Mutating a minibinder against a pentacotripeptide-repeat region

The target is the pentacotripeptide-repeat region of a PRORP domain-containing protein from Selaginella moellendorffii.

Target sequence: MINAYGKAGHIEKTRKIFDYLQEKKLVSWNSMLSVYSHHGLLDEARIVFEEMPERDTISWNSMLAAYIQSGNLREALSLLERMPRKNLVSYNLILSALAAQGEVDDSHFLFKSMITDYLVTPGKQQYGCIISLFARGGYDRSCKELIDTMPFFPDTHDWTCLASANRIYKSNSLGMGHHNTRKTNAN

Starting binder: MTKEEKIKKAIKENEEDIKQLEKAYKEKIKYLKEQGEDPEAIKQVFENYIVFKKVFLLMLEEKLERL

In silico complex, binder last:
């Protein structure tokens, strides 16, 4: 009900219905949070989040998505550290955002958190995100090593990322025209 | 700190982390075997993480070379 009105772009009507609810349950709060997050209304989402008497993983993940969508990756990372419970959705949101923005240095911290907090080996999707991250940085040796050592069979996407990493490396070093040195760096 | 100094610091920190993880891992495996327990699940998790840390270290070295 609240979610349906929000998708139609009737935010004021949705908020009015929410305000008239006799008892606001977690689902009602999460629906309002989702409406504000989907429409890029970060300040309103933050206010709802702070007013919630209880929060679950859906609440926290919605707020992560709101920060990421608004381009506030640093606040999203800070929020992730504060979350009492994280799941694969939480980590996938952050890893995908890191991959999209090319933030290589922060990626290992998330792998560490997955392993040390949940004793869970990162899955195929998480490795794919890191491969993309290395590729966008032009780190073709590291991208190759990750593909060679990960506990999954490489797919066409992974090899395409490696080719892209090589092209990016060559583009960044093109000012000197050292074609022969590419062979030793590509290892 | 300069960009170069940040990368060098990260390399040193990651090298120390790997050494500490390998030591703790060997001690944990030895302990589990002495207790008659199967260490395979724990072994797989730590080995994958140590391998990833070494690949991440390689990336940091590439980053430093390309400054």
């Amino acid at each position: 009900m609240i979610n349906a009105y929000g998708k139609a772009g009737h935010i004021e009507k949705t908020r009015k219905i929410f305000d008239y609810l006799q008892e606001k349950k977690l689902v009602s709060w999460n629906s309002m949070l989702s409406v504000y997050s989907h429409h890029g209304l970060l300040d309103e989402a933050r206010i709802v989040f702070e007013e919630m008497p209880e929060r679950d993983t859906i609440s926290w993940n919605s707020m992560l998505a709101a920060y990421i969508q608004s381009g506030n990756l640093r606040e999203a990372l800070s929020l992730l550290e504060r979350m009492p419970r994280k799941n694969l959705v939480s980590y996938n949101l952050i890893l995908s955002a890191l991959a999209a923005q090319g933030e290589v240095d922060d990626s290992h911290f998330l792998f560490k958190s997955m392993i040390t907090d949940y004793l869970v080996t990162p899955g195929k999707q998480q490795y794919g995100c890191i491969i993309s991250l290395f590729a966008r940085g032009g780190y073709d040796r590291s991208c190759k090593e990750l593909i060679d050592t990960m506990p999954f069979f490489p797919d066409t996407h992974d090899w395409t990322c490696l080719a892209s990493a090589n092209r990016i490396y060559k583009s960044n070093s093109l000012g000197m025209g050292h074609h022969n040195t590419r062979k030793t760096n590509a290892n | 700190m300069t960009k170069e100094e940040k990368i060098k610091k990260a390399i040193k920190e990651n090298e120390e982390d790997i050494k500490q993880l390998e030591k703790a891992y060997k001690e944990k495996i030895k302990y589990l075997k002495e207790q008659g327990e199967d260490p395979e699940a724990i072994k797989q998790v730590f080995e994958n993480y140590i391998v990833f840390k070494k690949v991440f270290l390689l990336m940091l070295e590439e980053k430093l070379e390309r400054l």

Every structure and binding outcome here is a computed prediction, with no affinity measurement behind it.

1. Q: In binder helix 2, Met59 touches target Val104, Phe134, Tyr139 and Ser142, and Leu60 grazes target Asp105. Binder Glu62 and Arg66 form salt bridges with target Arg141 and Asp140, respectively. What do Met59Phe, Leu60Tyr, Glu62Leu and Arg66Trp do?

A: This design ranks far worse, so the starting binder remains the current lead. No reliable binding arrangement emerges. Removing both charged side chains may contribute, but the mutations cannot be judged separately.

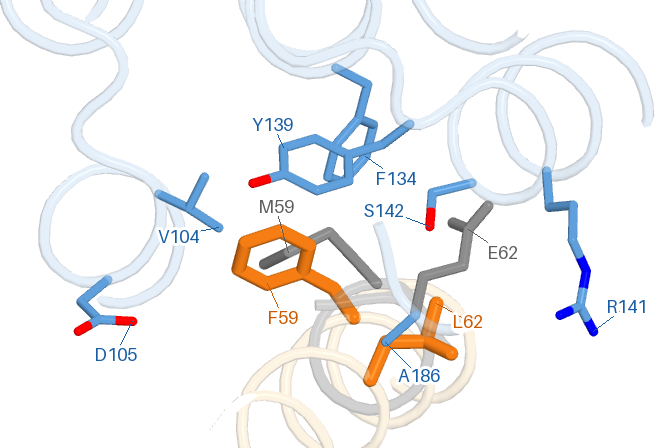
Met59Phe and Glu62Leu near target Phe134, Tyr139 and Arg141, with old side chains gray, new ones orange and target residues blue. Each close-up shows one of several predicted models, with close polar atoms joined by dashes; the description keeps to bonds found in a majority of the models.

2. Q: Along binder helix 2, Val45 brushes target Ile115 and Thr121, Phe52 meets target His108, Phe111 and Ile130, and Leu58 lies against target Ser142 and Glu145. How do Val45Ile, Phe52Val, Leu58Glu and Glu62Ala fare?

A: They are predicted to be very harmful and are dropped. The binder cannot be placed with confidence. Possible causes include lost nonpolar bulk, the missing salt bridge and repulsion from target Glu145.

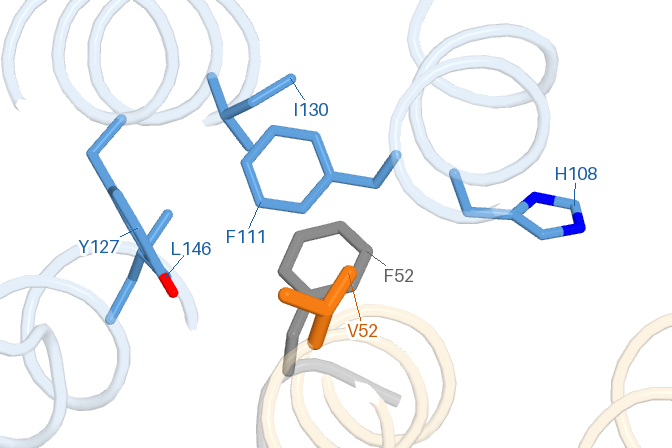
Phe52Val overlaid on the earlier pose, near target His108, Phe111 and Ile130.

3. Q: Besides its salt bridge, binder Glu62 hydrogen-bonds to the backbone of target Arg141 and Ser142. What happens when Glu62Ile accompanies Leu58Asn, Met59Phe and Leu60Phe?

A: Binding is predicted to weaken, and the current lead stays. The binder shifts, with its Asn58 hydrogen-bonding to target Glu145 and its Phe60 meeting target His108. The isoleucine still touches target Tyr139 and Arg141 but cannot make glutamate's polar bonds, a likely cost.

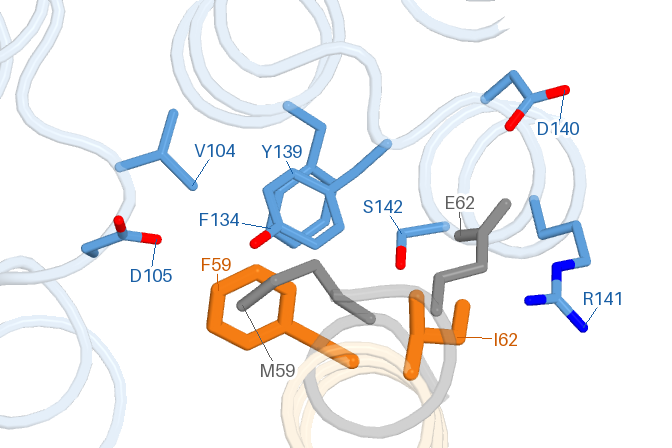
Met59Phe and Glu62Ile beside target Phe134, Tyr139 and Arg141.

4. Q: In binder helix 2, Phe46 has no consistent partner, Phe52 rests by target Phe111, and Leu60 only skims target Asp105. What follows from Phe46Tyr, Phe52Ile and Leu60Tyr?

A: The design ranks better and becomes the current lead, carrying all three forward. Binder Ile52 fits among target Phe111, Pro122, Tyr127 and Ile130, while binder Tyr60 hydrogen-bonds to target Asp105. Binder Asn48 gains contacts with target Pro122 and Tyr127, and the new Tyr46 stays unengaged. A snugger fit and the new hydrogen bonds may both help.

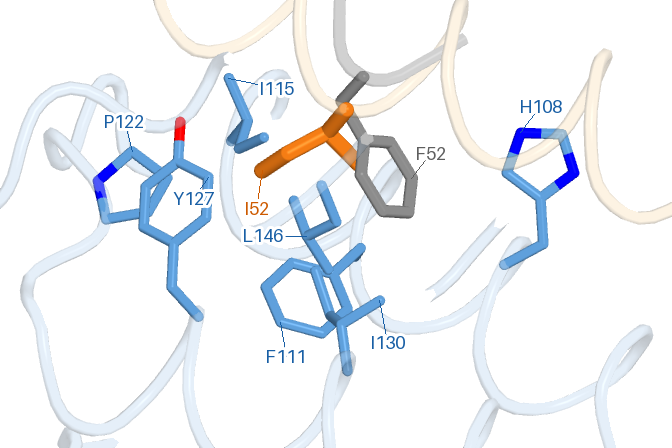
Phe52Ile among target Phe111, Pro122, Tyr127 and Ile130.

5. Q: Binder Glu62 pairs with target Arg141 and hydrogen-bonds to the target backbone from Asp140 to Ser142. What does Glu62Tyr do alone?

A: It is predicted to weaken binding greatly and is rejected. The ring touches target Tyr139 and Tyr169, but the polar network disappears. Backbone NH groups at the start of a helix suit a carboxylate, which probably explains glutamate's value here.

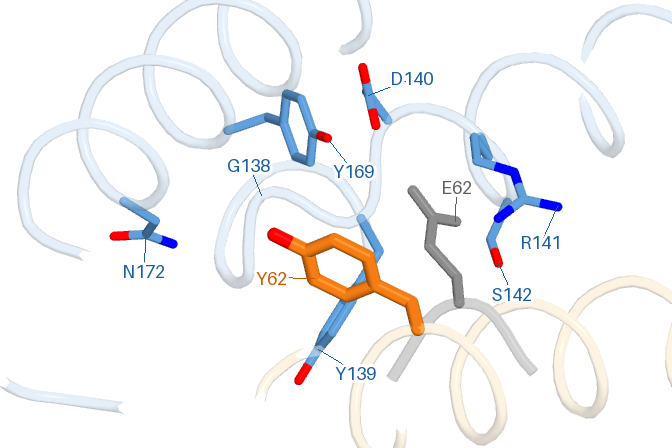
Glu62Tyr near target Tyr139, Arg141, Ser142 and Tyr169.

6. Q: Asp17 in binder helix 1 forms a salt bridge with target Lys112. In helix 2, Val51 touches target Thr149, and Met59 sits among target Val104, Phe134 and Tyr139. How do Asp17Glu, Val51Trp and Met59Tyr compare?

A: They rank far worse, and none is kept. The salt bridge and the contacts at position 59 persist, and the tryptophan reaches further, to target Tyr127, Met150 and Pro151. However, binder Asn48 loses target Pro122 and Tyr127, suggesting that the added bulk disturbs the neighboring fit.

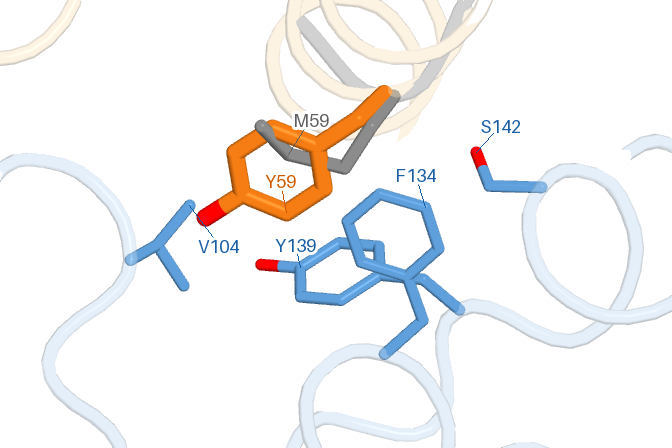
Met59Tyr with target Val104, Phe134, Tyr139 and Ser142.

7. Q: Lys53 in binder helix 2 hydrogen-bonds to target His108. What is the effect of Lys53Leu?

A: The mutation is predicted to be helpful and joins the current lead. Leucine gives up the hydrogen bond and rests against target Ile115. Covering that nonpolar side chain, and perhaps removing a positive charge near target Lys112, seems worth the trade.

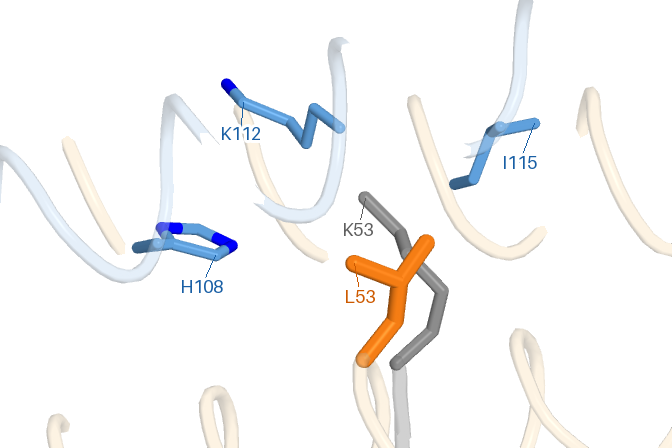
Lys53Leu beside target His108, Lys112 and Ile115.

8. Q: Leu21 in binder helix 1 touches target Ile115. In helix 2, Val45 meets target Thr121, Tyr60 bonds to target Asp105, and Glu62 holds the target backbone. What about Leu21Ile, Val45Leu, Tyr60Ile and Glu62Tyr?

A: This design is predicted to bind much more weakly and is set aside. The binder moves, keeping its contact at position 21 but disengaging at 45 and 60. Its Tyr62 lies against target Val104, Phe134 and Tyr139. The lost hydrogen bonds plausibly contribute.

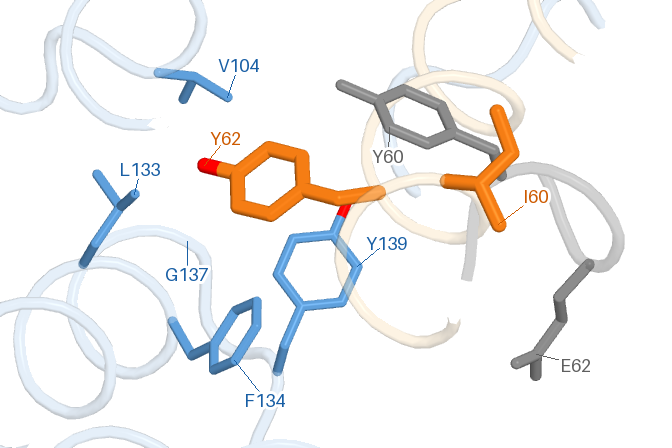
Glu62Tyr and Tyr60Ile near target Val104, Phe134 and Tyr139, with the old binder overlaid on the new pose.

9. Q: In binder helix 2, Asn48 contacts target Pro122 and Tyr127, Tyr49 covers target Met114, Ile115 and Pro122, and Phe56 spans a patch including target Phe111 and Phe134. What if Asn48Trp, Tyr49Gln and Phe56Leu accompany Glu62Tyr?

A: Together they are predicted to be harmless, ranking about level, so the current lead stays. In a shifted pose, binder Gln49 and Leu56 cover less surface, but Trp48 adds target Met114 and Ile130, and Tyr62 hydrogen-bonds to target Asn172. These gains may offset losing the glutamate.

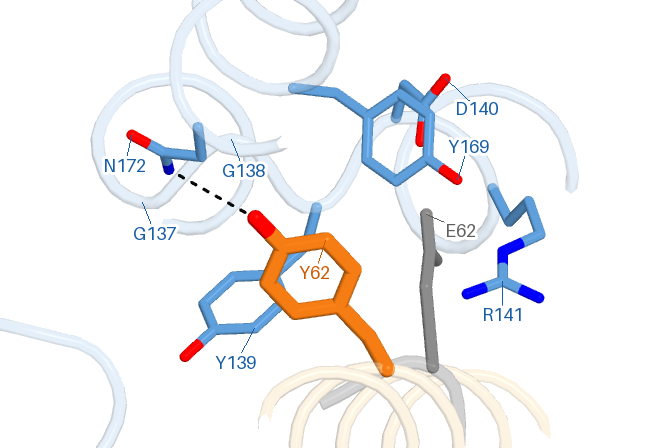
Glu62Tyr near target Tyr139, Tyr169 and Asn172.

10. Q: Asn14 in binder helix 1 hydrogen-bonds to target His108. Binder Val45, Ile52 and Met59 have partners that include target Thr121, Ile130 and Tyr139, respectively. How do Asn14Phe, Val45Ala, Ile52Val and Met59Ala perform?

A: They rank worse and are discarded. The phenylalanine still touches target His108, but each shortened side chain loses the partner just named. Looser packing is the likely cost.

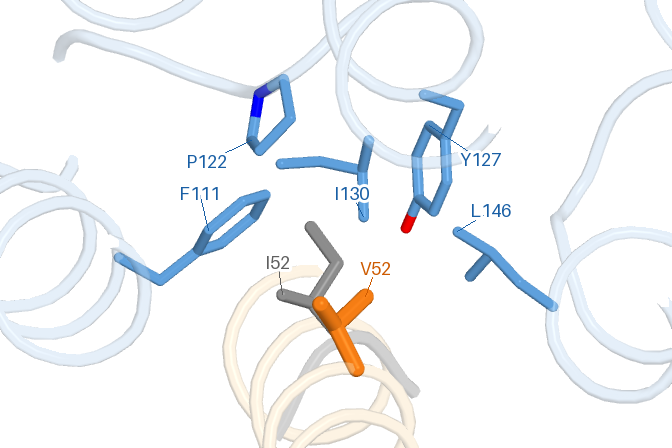
Ile52Val among target Phe111, Pro122, Tyr127 and Ile130.

11. Q: In binder helix 2, Ile42 makes no lasting contact, Ile52 fills a largely nonpolar site, and Arg66 engages target Gly138, Asp140 and Tyr169. What comes of Ile42Phe, Ile52Asp and Arg66Lys?

A: The set is predicted to be harmful and is not adopted. Binder Phe42 remains unengaged, while Lys66 keeps the polar bonds but loses target Tyr169. The aspartate hydrogen-bonds to target Tyr127 yet loses Pro122 and Ile130, and partly burying its charge is probably costly.

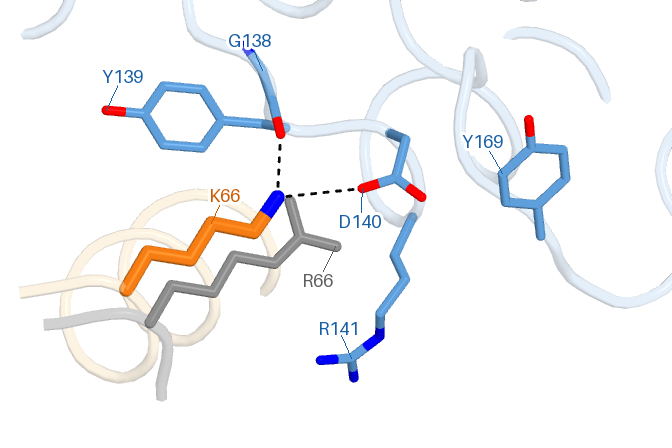
Arg66Lys beside target Gly138, Asp140 and Tyr169.

12. Q: Ala10 and Ala24 in binder helix 1 lack regular partners, while binder Tyr49 covers target Met114, Ile115 and Pro122 and bonds to the backbone of target Val120. What do Ala10Lys, Ala24Arg and Tyr49Asn change?

A: Predicted binding is about the same, and the current lead is retained. Binder Asn49 keeps only target Ile115, but the lysine reaches target Asp105 and the arginine bonds to the backbone of target Thr116. Gains and losses may cancel.

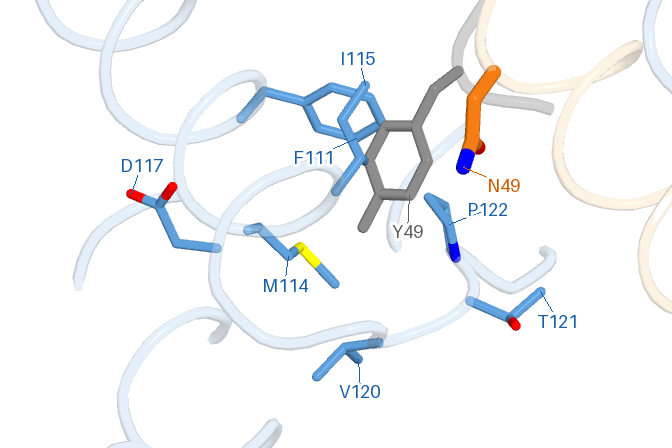
Tyr49Asn near target Met114, Ile115, Val120 and Pro122.

13. Q: Binder Ile52 touches target Phe111, Pro122, Tyr127 and Ile130. How does Ile52Val fare by itself?

A: It ranks worse, so isoleucine stays. Valine no longer reaches target Pro122 or Ile130, and binder Asn48 loses its hold on target Tyr127. One carbon fewer apparently leaves the site underfilled.

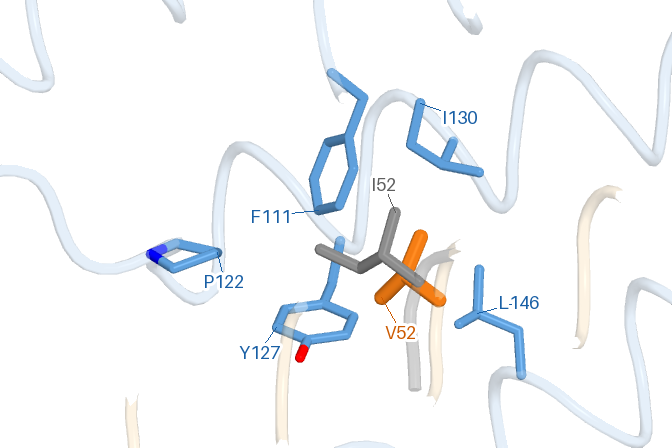
Ile52Val with target Phe111, Pro122, Tyr127 and Ile130.

14. Q: Binder Leu21 and Leu53 both touch target Ile115, Leu58 meets target Ser142 and Glu145, and Glu62 bonds to target Arg141 and Ser142. What results from Leu21Tyr, Leu53Ser, Leu58Ala and Glu62Gln?

A: The design is predicted to bind more weakly and is dropped. The leucine replacements make little or no contact, and the glutamine hydrogen-bonds to target Asp140 instead. Both reduced packing and lost backbone bonds could matter.

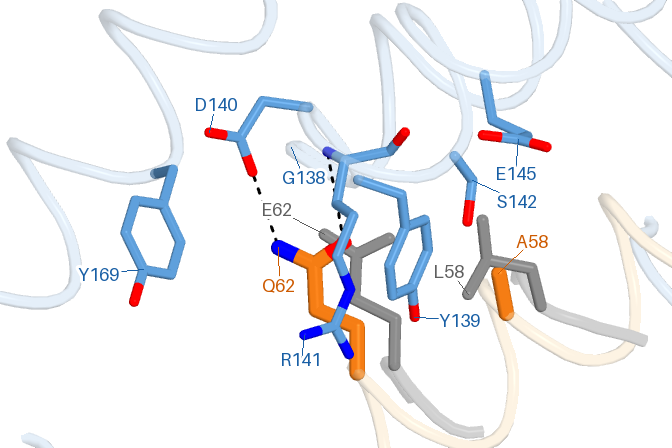
Glu62Gln and Leu58Ala near target Asp140, Arg141, Ser142 and Glu145.

15. Q: Val55 in binder helix 2 touches target Phe134, Glu145 and Leu146. Binder Asp17, Glu65 and Arg66 pair with target Lys112, Arg141 and Asp140, respectively. What is the effect of Asp17Glu, Val55Ile, Glu65Ala and Arg66Ile?

A: They are predicted to weaken binding sharply and are left behind. Positions 17 and 55 keep their partners, but the salt bridges at 65 and 66 give way to contacts with target Arg182. Losing those charge pairs is a plausible cause, though it is not tested alone.

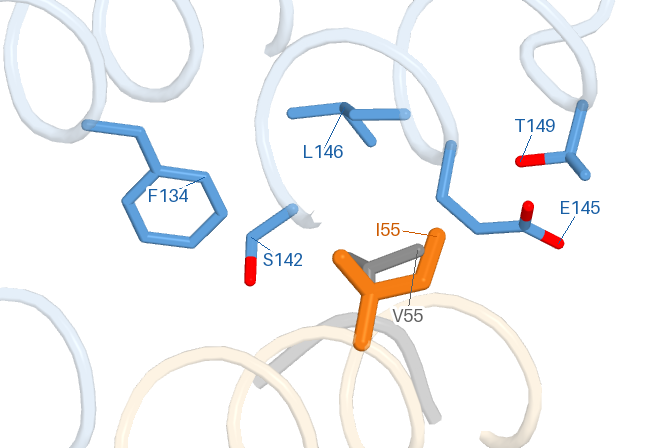
Val55Ile among target Phe134, Ser142, Glu145 and Leu146.

16. Q: In binder helix 2, Val51 touches target Thr149 and Lys63 touches target Tyr139. Binder Ala10 and the terminal Leu67 have no stable partners. How do Ala10Lys, Val51Ile, Lys63Met and Leu67Val fare?

A: They are predicted to strengthen binding, and all enter the current lead. Binder Ile51 and Met63 keep the same partners, Lys10 just grazes target Asp105, and Val67 stays free. These nearly unchanged contacts do not explain the gain.

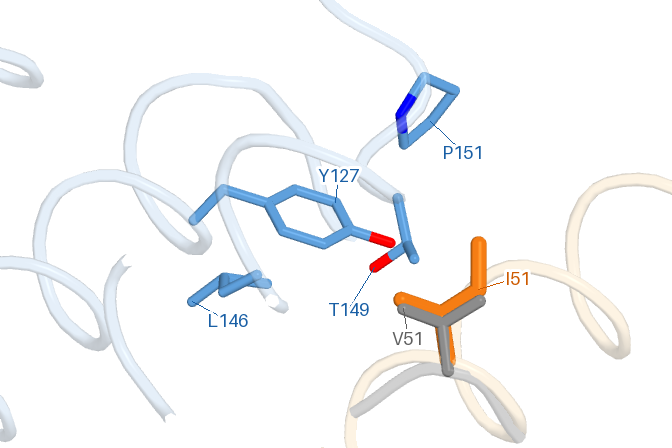
Val51Ile near target Tyr127, Leu146, Thr149 and Pro151.

Design 16 is the best overall and ranks far better than the start, with a confidently predicted interface. It carries Ala10Lys, Phe46Tyr, Val51Ile, Phe52Ile, Lys53Leu, Leu60Tyr, Lys63Met and Leu67Val.

Final binder: MTKEEKIKKKIKENEEDIKQLEKAYKEKIKYLKEQGEDPEAIKQVYENYIIILKVFLLMYEEMLERV

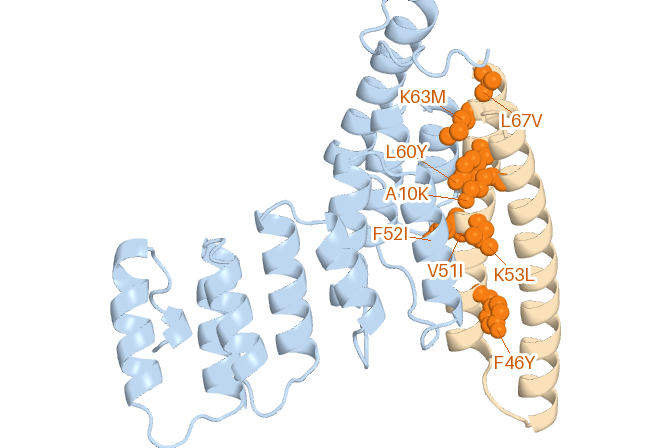
The final complex, with the target pale blue, the binder pale orange and side chains that differ from the start as orange spheres.

The predictions favor a nonpolar face on binder helix 2, bordered by polar anchors. Single mutations support isoleucine over valine at 52, leucine over lysine at 53, and glutamate over tyrosine at 62, where it holds the backbone of target Arg141 and Ser142. Binder Val55, Phe56 and Met59 complete the nonpolar face around target Phe134.

With less direct support, the predictions favor hydrogen bonds from binder Asn48 and Tyr60 to target Tyr127 and Asp105, and charges at binder 17, 65 and 66 that complement target Lys112, Arg141 and Asp140. They disfavor a smaller or charged residue at 52, and losing Glu62 without compensation elsewhere. Designs with an aromatic ring at 59 or an uncharged residue at 66 also rank worse, though always alongside other mutations.